Interface mutations in an antibody Fv modelled against a DUF2969 protein

The target is a DUF2969 domain-containing protein from Secundilactobacillus, or possibly one domain of it: MSKKNRPVEVAIDEDNRDGKDVLVIKVKEKEVGVVTPTDDGGFAAKLFDDRPIRVKTQNEAVELLLSNYNLHH

The starting binder is an antibody Fv with heavy and light variable domains: VH: EVKLEESGGGLVQPGGSMKLSCAASGFTFSDYEMNWVRQSPEKGLEWVAEIVSTEVFLAIYYAESVKERFTILRDDSKSSVYLQMNSLRAEDTGIYYCSRVPLETKTVSLNYSDVWGAGTTVTVSS VL: DIQMTQSPTSLSASVGETVTITCRTSENAYGSLTWYQQKQGKSPQVLVYNADNLEDGVPSRFSGSGSGTQYSLKINSLQPEDFGTYYCQHKYGTKYTFGGGTKLEIK

A model of the two together, with the target as the first chain:
Amino acid sequence: MSKKNRPVEVAIDEDNRDGKDVLVIKVKEKEVGVVTPTDDGGFAAKLFDDRPIRVKTQNEAVELLLSNYNLHH
Amino acid sequence: EVKLEESGGGLVQPGGSMKLSCAASGFTFSDYEMNWVRQSPEKGLEWVAEIVSTEVFLAIYYAESVKERFTILRDDSKSSVYLQMNSLRAEDTGIYYCSRVPLETKTVSLNYSDVWGAGTTVTVSS
Amino acid sequence: DIQMTQSPTSLSASVGETVTITCRTSENAYGSLTWYQQKQGKSPQVLVYNADNLEDGVPSRFSGSGSGTQYSLKINSLQPEDFGTYYCQHKYGTKYTFGGGTKLEIK
Repeated sequence: MSKKNRPVEVAIDEDNRDGKDVLVIKVKEKEVGVVTPTDDGGFAAKLFDDRPIRVKTQNEAVELLLSNYNLHH
Repeated sequence: EVKLEESGGGLVQPGGSMKLSCAASGFTFSDYEMNWVRQSPEKGLEWVAEIVSTEVFLAIYYAESVKERFTILRDDSKSSVYLQMNSLRAEDTGIYYCSRVPLETKTVSLNYSDVWGAGTTVTVSS
Repeated sequence: DIQMTQSPTSLSASVGETVTITCRTSENAYGSLTWYQQKQGKSPQVLVYNADNLEDGVPSRFSGSGSGTQYSLKINSLQPEDFGTYYCQHKYGTKYTFGGGTKLEIK
């Protein structure tokens, strides 16, 4: 079933976790995952305990996290 | 021709409010992220706010110095972005530019402003 | 927040010379480093993005380089229209940061 064309509102906060700067992605005040920069100029998207997934752009990382969020909510 | 035109600047007292507007033309407005950046002799160029709008998500970022006082808004039906400024301070004085971020490719982050408006001046003074 | 230090703060050079302007960042910028030119009374215009990519329409005498915490803008064969102020800019994550600028004056 396809979703409507409405964008999901997200909040992105910077945080420091285990001495590393991360972007915390939240939907409706709930954390859906984190995004970290990688040394090659890309980003790693991570849900809680899952293995990080490497992507080239920050927006792609956020969209990946939202795709997984929709599957589990 | 791609254009961004700011308006709404002027003189305002400390503690006052002001709303800036930026009218866009010559491109598909809904495809771009939009920024406000200000410039003063004391601080040079200083980023103020960004509104990121993709087909999937909407996110808004603010500089720490303006958080909770300023609100960025966009209205795609009017091809416009706005900056509502409340609780203004002397250090908010400067030229305010709107700017756009070019469309990302699937393989390249584009984290710069390719088109800037001419700016609108905000003066916060007694 | 990341700090951006440009050097020199100002510089004078003759037409035809080659000049190099540097931008040092307090933390790794991950190659997300943009150079702008601002002529007096005008808004900034992008020259180079992602450290070494020349924006379309910018003369090939401009080039960028660098990685990590150190980046450079090189102008070969300086022309009279190159007069102005040059700014580096970084964005990674959610925040944009600009350098303090380098004023280039033609002798």

The site combines a target helix carrying Q58, N59, V62, E63 and L66 with the segment from P7 to E14, strand residues D21 and L23, and the turn from P37 to F43. Initially, CDR-H2 lies along target V8 to I12 and against the helix, CDR-H3 reaches target T57, and the light chain covers the turn. Antibody residues are numbered sequentially within each chain and labelled heavy or light. All structures and binding effects described here are model predictions, not experimental findings.

The first trial, heavy E104->G + light G93->N, is predicted to bind far more loosely than the starting design. Heavy E104 had packed against and hydrogen-bonded to target T57, while the backbone of light G93 bonded to target Q58. Glycine removes the first side chain and asparagine adds a polar group near the second contact, but the variant has no reliable placement and the blame cannot be divided.

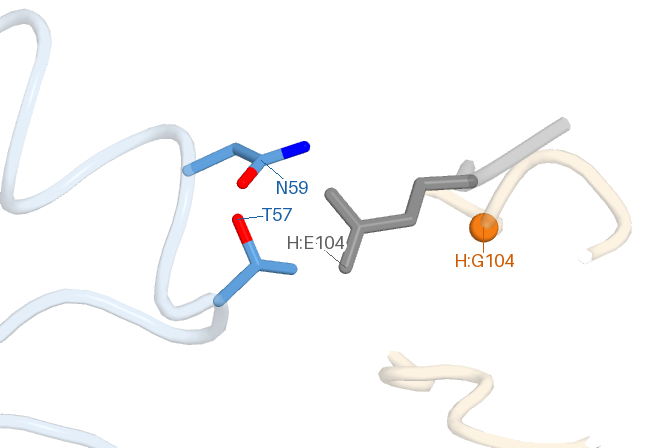
Heavy E104->G overlaid on the earlier pose near target T57 and N59, with the old side chain gray, the new one orange and target residues blue. The close-ups each come from a single predicted structure, whose polar contacts are dashed; the text goes by what most predictions agree on, which may be fewer bonds.

Introduced into the starting binder, heavy V56->G + heavy A59->E is a large predicted setback, again without a dependable pose. In CDR-H2, heavy V56 had paired its backbone with target V8 and packed on E63 and L66, while heavy A59 rested on target I12. A more flexible backbone, lost packing or a charge beside isoleucine could each contribute.

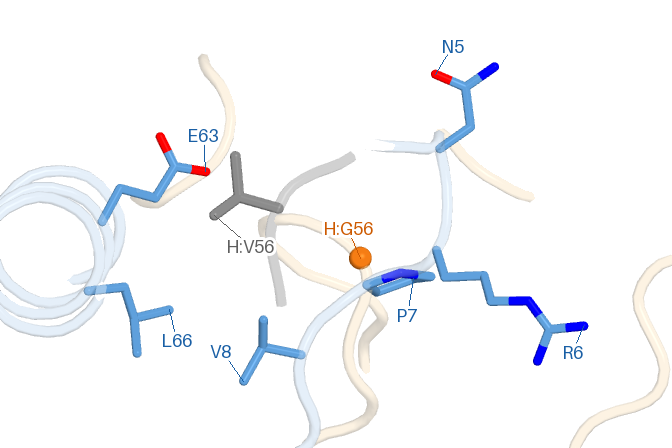
Heavy V56->G overlaid on the earlier pose, with target V8, E63 and L66.

Taken on its own, heavy F57->I appears binding-neutral in the model and is not kept. The phenylalanine spans target V10 and helix residues N59, V62, E63 and L66, whereas isoleucine reaches only V10. The pose shifts, and the hydrogen bonds to target N59 and E63 pass from heavy E33 and T54 to heavy E104 and T105. This rearrangement may compensate for the missing ring.

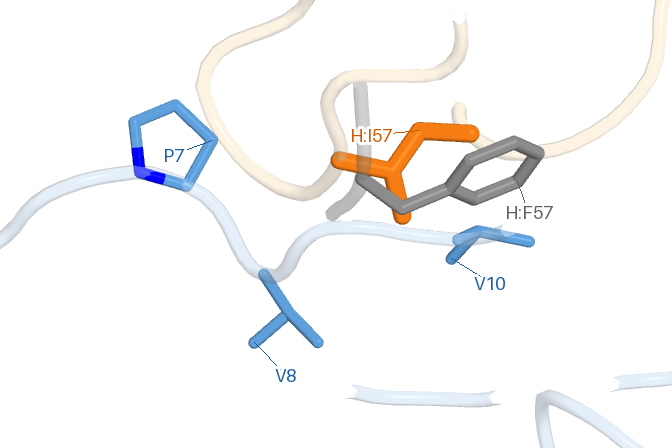
Heavy F57->I with the old binder overlaid on the new pose, beside target P7, V8 and V10.

Light Y92->W, in CDR-L3, is expected to bind far more loosely than the starting design. The tyrosine had packed against target P37, G41 and F43 and hydrogen-bonded to the backbone of G42. Tryptophan is bulkier and lacks the hydroxyl, which may suit this turn poorly, although no trustworthy pose emerges to confirm it.

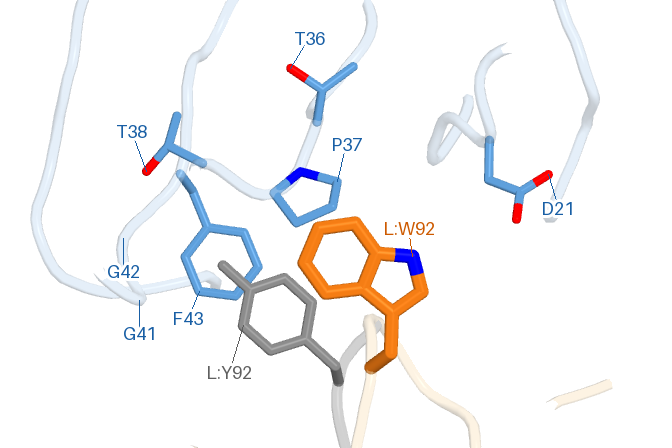
Light Y92->W overlaid on the earlier pose, with target P37, G41, G42 and F43.

In the same starting binder, light N28->S + light G93->L is a predicted improvement and becomes the current lead. Light N28 had only grazed target D39, and serine makes no lasting contact. The leucine packs against target E14, D21, L23 and P37, where glycine had offered only its backbone bond to Q58. Light Y92 gains packing and a hydrogen bond at target D21, light E27 no longer sits close to that like charge, and heavy E104 loses target T57. Leucine filling a partly hydrophobic patch is a plausible explanation, but neither mutation is tested alone.

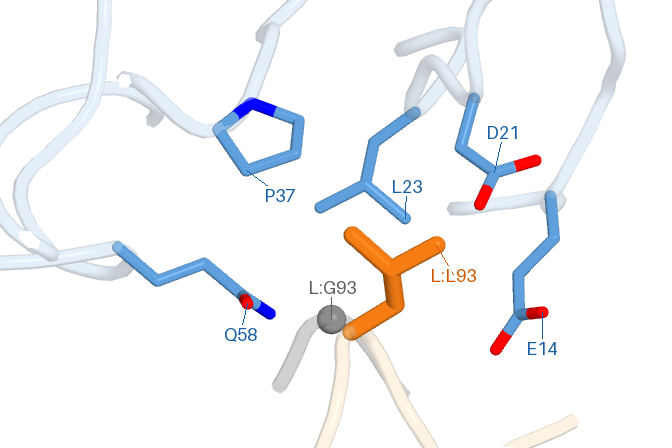
Light G93->L with target E14, D21, L23, P37 and Q58.

By itself, heavy F57->Y is predicted to disfavor binding relative to this lead. Tyrosine keeps the packing on target V10 and the helix, and adds a hydrogen bond to N59. That bond may not repay the cost of bringing a hydroxyl into a largely nonpolar space.

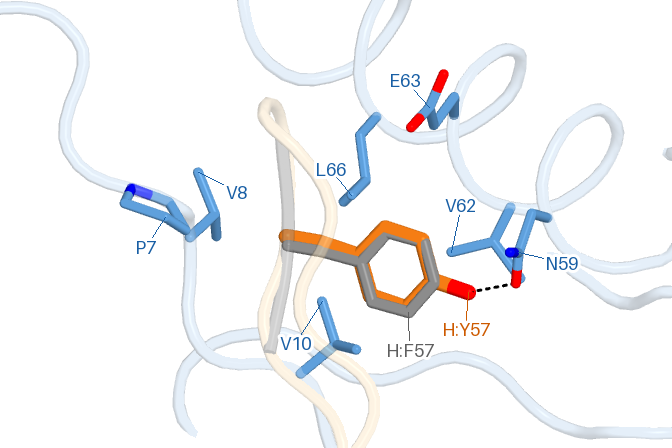
Heavy F57->Y among target V10, N59, V62, E63 and L66.

Heavy K106->S, in CDR-H3, is indistinguishable in predicted binding from the current lead, which stays. Both side chains only brush target K56, T57 and E60, so the lysine's charge seems to contribute little. Heavy E104 regains its contact with target T57 without evident benefit.

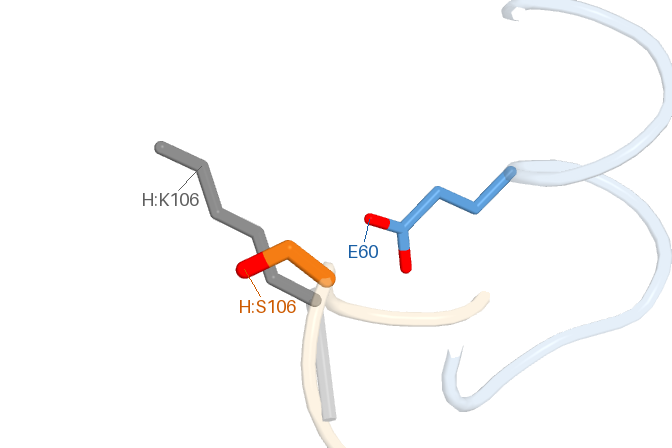
Heavy K106->S near target E60.

Placed in the current lead, heavy V52->Q is a large predicted setback. This CDR-H2 valine scarcely meets target N59, and the variant cannot be placed with confidence, so the contacts do not explain the loss. A longer, polar side chain might disturb the loop itself.

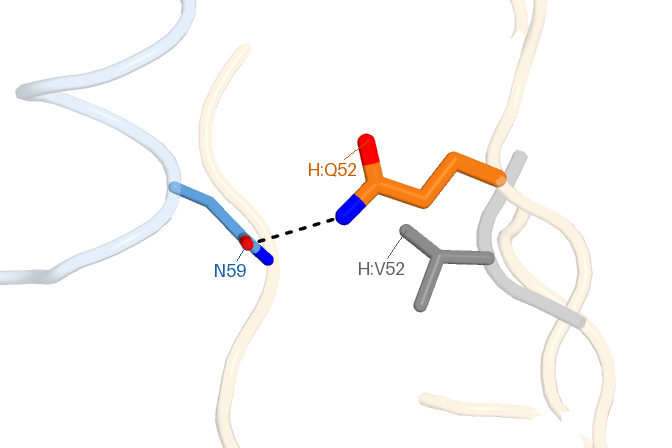
Heavy V52->Q near target N59.

Taken as a pair, light Y30->N + light L93->Y appears to disfavor binding strongly in the model. In CDR-L1, light Y30 had covered target D39, D40 and G41, whereas asparagine hardly reaches D39. Light Y93 keeps the leucine's packing partners, adds target V22 and bonds to the backbone of D21, but light Y92 loses its hold on D21. Either loss could matter, and new heavy-chain bonds to target T57 and Q58 do not rescue the pair.

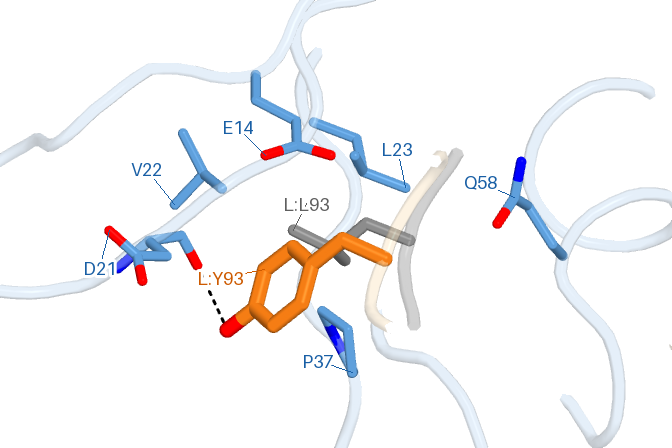
Light L93->Y with target E14, D21, V22, L23 and P37.

Light Y30->Q is predicted to bind more loosely than the current lead. Glutamine replaces ring packing on the target turn with hydrogen bonds to the backbone of D39 and G41, and heavy T107 gains a backbone bond to target T57. A broad ring seems to serve the turn better than polar contacts that must compete with water.

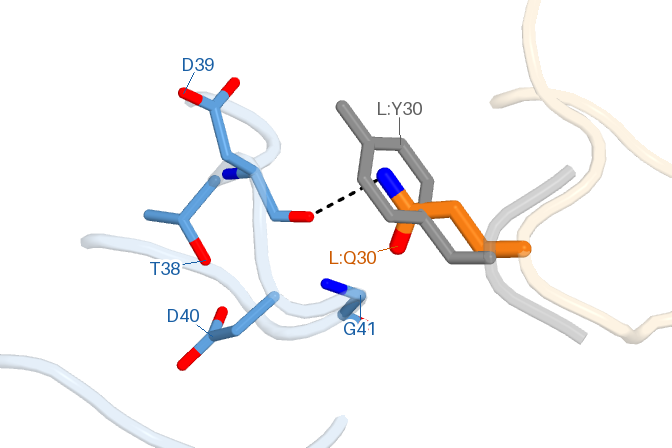
Light Y30->Q beside target T38, D39, D40 and G41.

Introduced into the current lead, heavy F57->L is a large setback for predicted binding and yields no reliable pose. Leucine is hydrophobic but may be unable to bridge target V10 and the helix as phenylalanine does. Isoleucine was tolerated in the starting design, though only with a shifted pose.

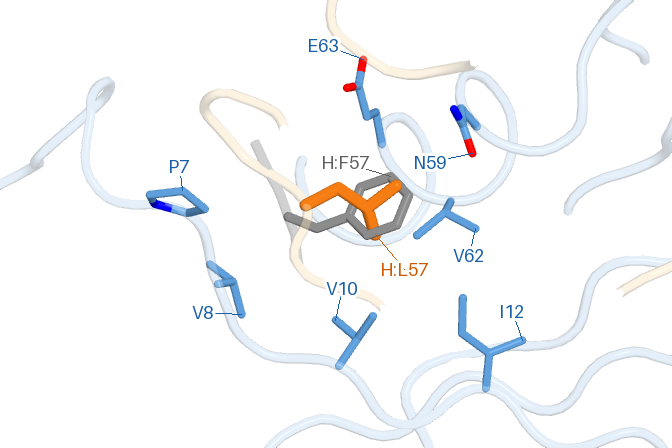
Heavy F57->L overlaid on the earlier pose, with target V10, N59, V62 and E63.

On its own, light Y30->F is predicted to favor binding and becomes the current lead. Phenylalanine packs on target D39, D40 and G41 just as tyrosine did, so the contacts do not account for the gain. The hydroxyl had no evident partner, and removing it may make the ring cheaper to bury.

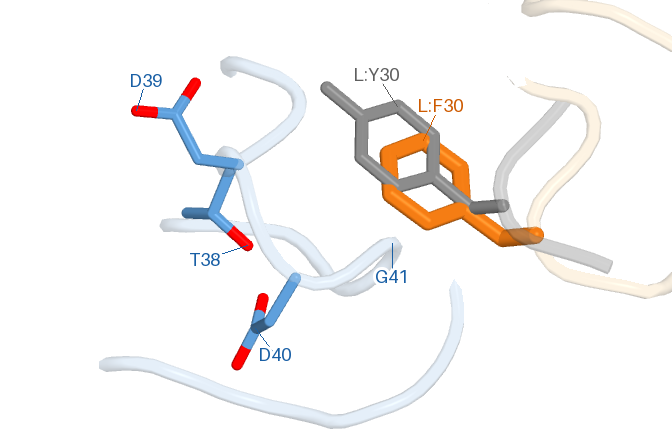
Light Y30->F beside target T38, D39, D40 and G41.

Heavy F57->Y, tried in this new background, is expected to bind more loosely than the current lead. It again preserves the ring's packing and adds a hydrogen bond to target N59. The repetition supports the inference that the hydroxyl costs more than it returns.

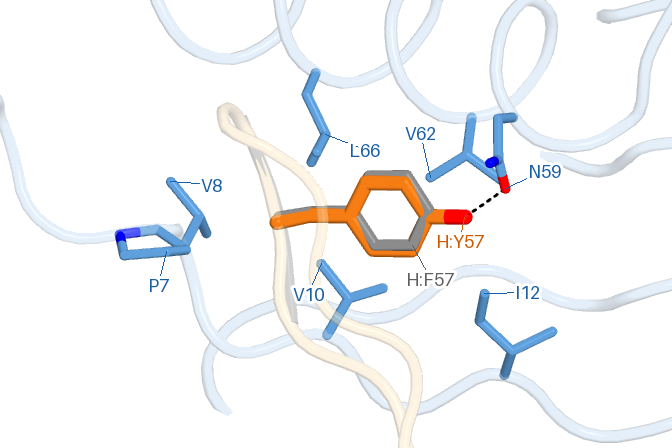
Heavy F57->Y among target V10, N59, V62 and L66.

Added to the current lead, heavy S53->K is a predicted improvement and is carried forward. The CDR-H2 serine had only skimmed target P7, while lysine packs against it. No salt bridge appears, which suggests that the benefit comes from the hydrocarbon part of the side chain meeting the proline ring.

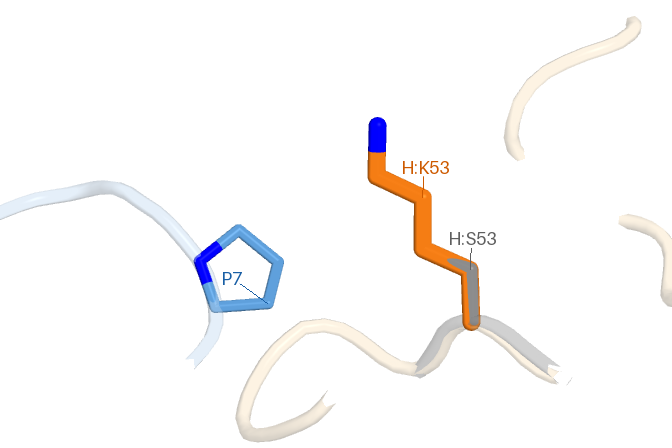
Heavy S53->K beside target P7.

Taken alone, heavy K53->I appears binding-neutral in the model, and lysine is retained. Isoleucine also packs on target P7. The match between a charged and an uncharged residue supports nonpolar contact as the useful feature here.

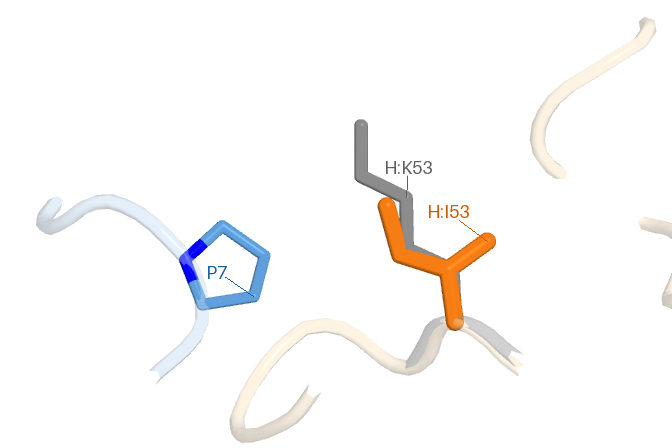
Heavy K53->I beside target P7.

Heavy F57->L, now in the lead carrying heavy K53, is predicted to bind far more loosely. This time a pose is obtained, in which leucine keeps target V10 but loses the helix. The contacts of heavy E33 with target N59, heavy K53 with P7 and heavy V56 with L66 also disappear. New contacts from heavy T107 to target E63 and light Y92 to P37 seem insufficient, suggesting that the ring helps seat its neighbors.

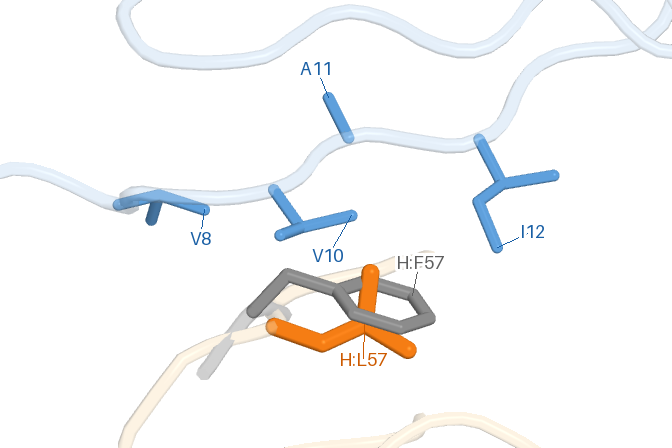
Heavy F57->L with the old binder overlaid on the new pose, beside target V8, V10, A11 and I12.

In the current lead, heavy V56->I is a neutral change for predicted binding and is not kept. Isoleucine preserves the backbone pairing with target V8 and the packing on E63 and L66, while heavy T107 gains contact with target N59 and E60. Either beta-branched residue seems to suit this strand-like position.

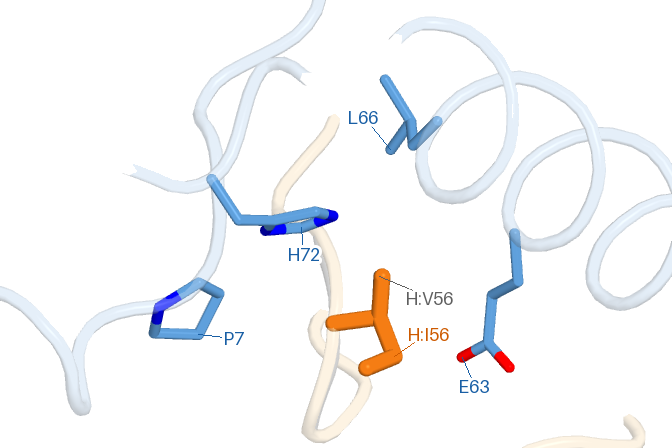
Heavy V56->I with target P7, E63, L66 and H72.

Taken on its own, light L93->Y is predicted to disfavor binding. Tyrosine packs on target E14, D21, L23 and P37 as leucine does, but the backbone bond to Q58 is lost. Light Y92 again loses target D21, and light T94 loses its backbone bond to E14, so the larger ring probably displaces its own loop. The penalty is smaller than with light Y30->N alongside, hinting that both mutations hurt that pair, although the backgrounds differ.

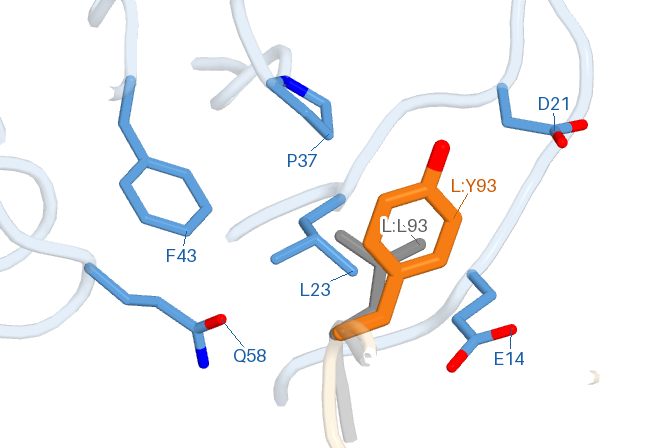
Light L93->Y with target E14, D21, L23, P37, F43 and Q58.

The best design carries heavy S53->K + light N28->S + light Y30->F + light G93->L. It has a confidently modelled interface and is predicted to bind far better than the start: VH: EVKLEESGGGLVQPGGSMKLSCAASGFTFSDYEMNWVRQSPEKGLEWVAEIVKTEVFLAIYYAESVKERFTILRDDSKSSVYLQMNSLRAEDTGIYYCSRVPLETKTVSLNYSDVWGAGTTVTVSS VL: DIQMTQSPTSLSASVGETVTITCRTSESAFGSLTWYQQKQGKSPQVLVYNADNLEDGVPSRFSGSGSGTQYSLKINSLQPEDFGTYYCQHKYLTKYTFGGGTKLEIK

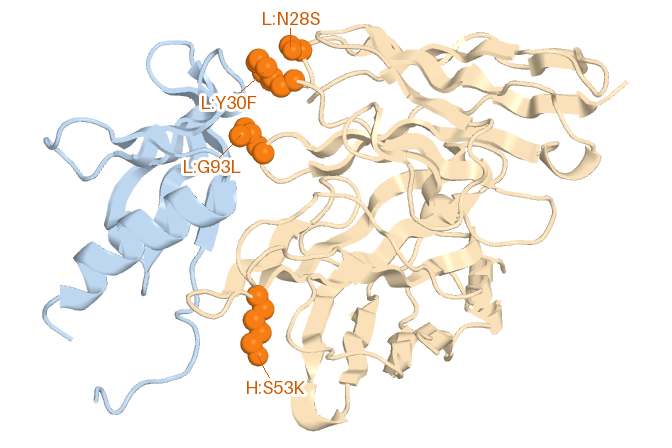
The final complex, with the target pale blue, the binder pale orange and side chains that differ from the start as orange spheres.

On the heavy side, the predictions favor a CDR-H2 that pairs its backbone with target V8 and V10 through heavy V56 and L58. Phenylalanine at heavy 57 bridges to the helix, valine or isoleucine serves at heavy 56, and heavy 53 benefits from enough hydrocarbon to pack on target P7. Heavy E33 and T54 hydrogen-bond to target N59 and E63, and heavy A59 and Y61 cover I12, though none of these is tested singly.

On the light side, the predictions favor phenylalanine at position 30 against target D39 to G41, tyrosine at 92 beside D21, and leucine at 93 against L23 and P37. Light T94 and K95, both unmutated, engage target E14 through hydrogen bonds and a salt bridge. The predictions argue against leucine or tyrosine at heavy 57, glutamine at heavy 52, polar amides at light 30, and larger rings at light 92 or 93. Although this surface is acidic, the modelled gains accompany well-fitted nonpolar side chains, and added hydrogen bonds alone do not improve predicted binding.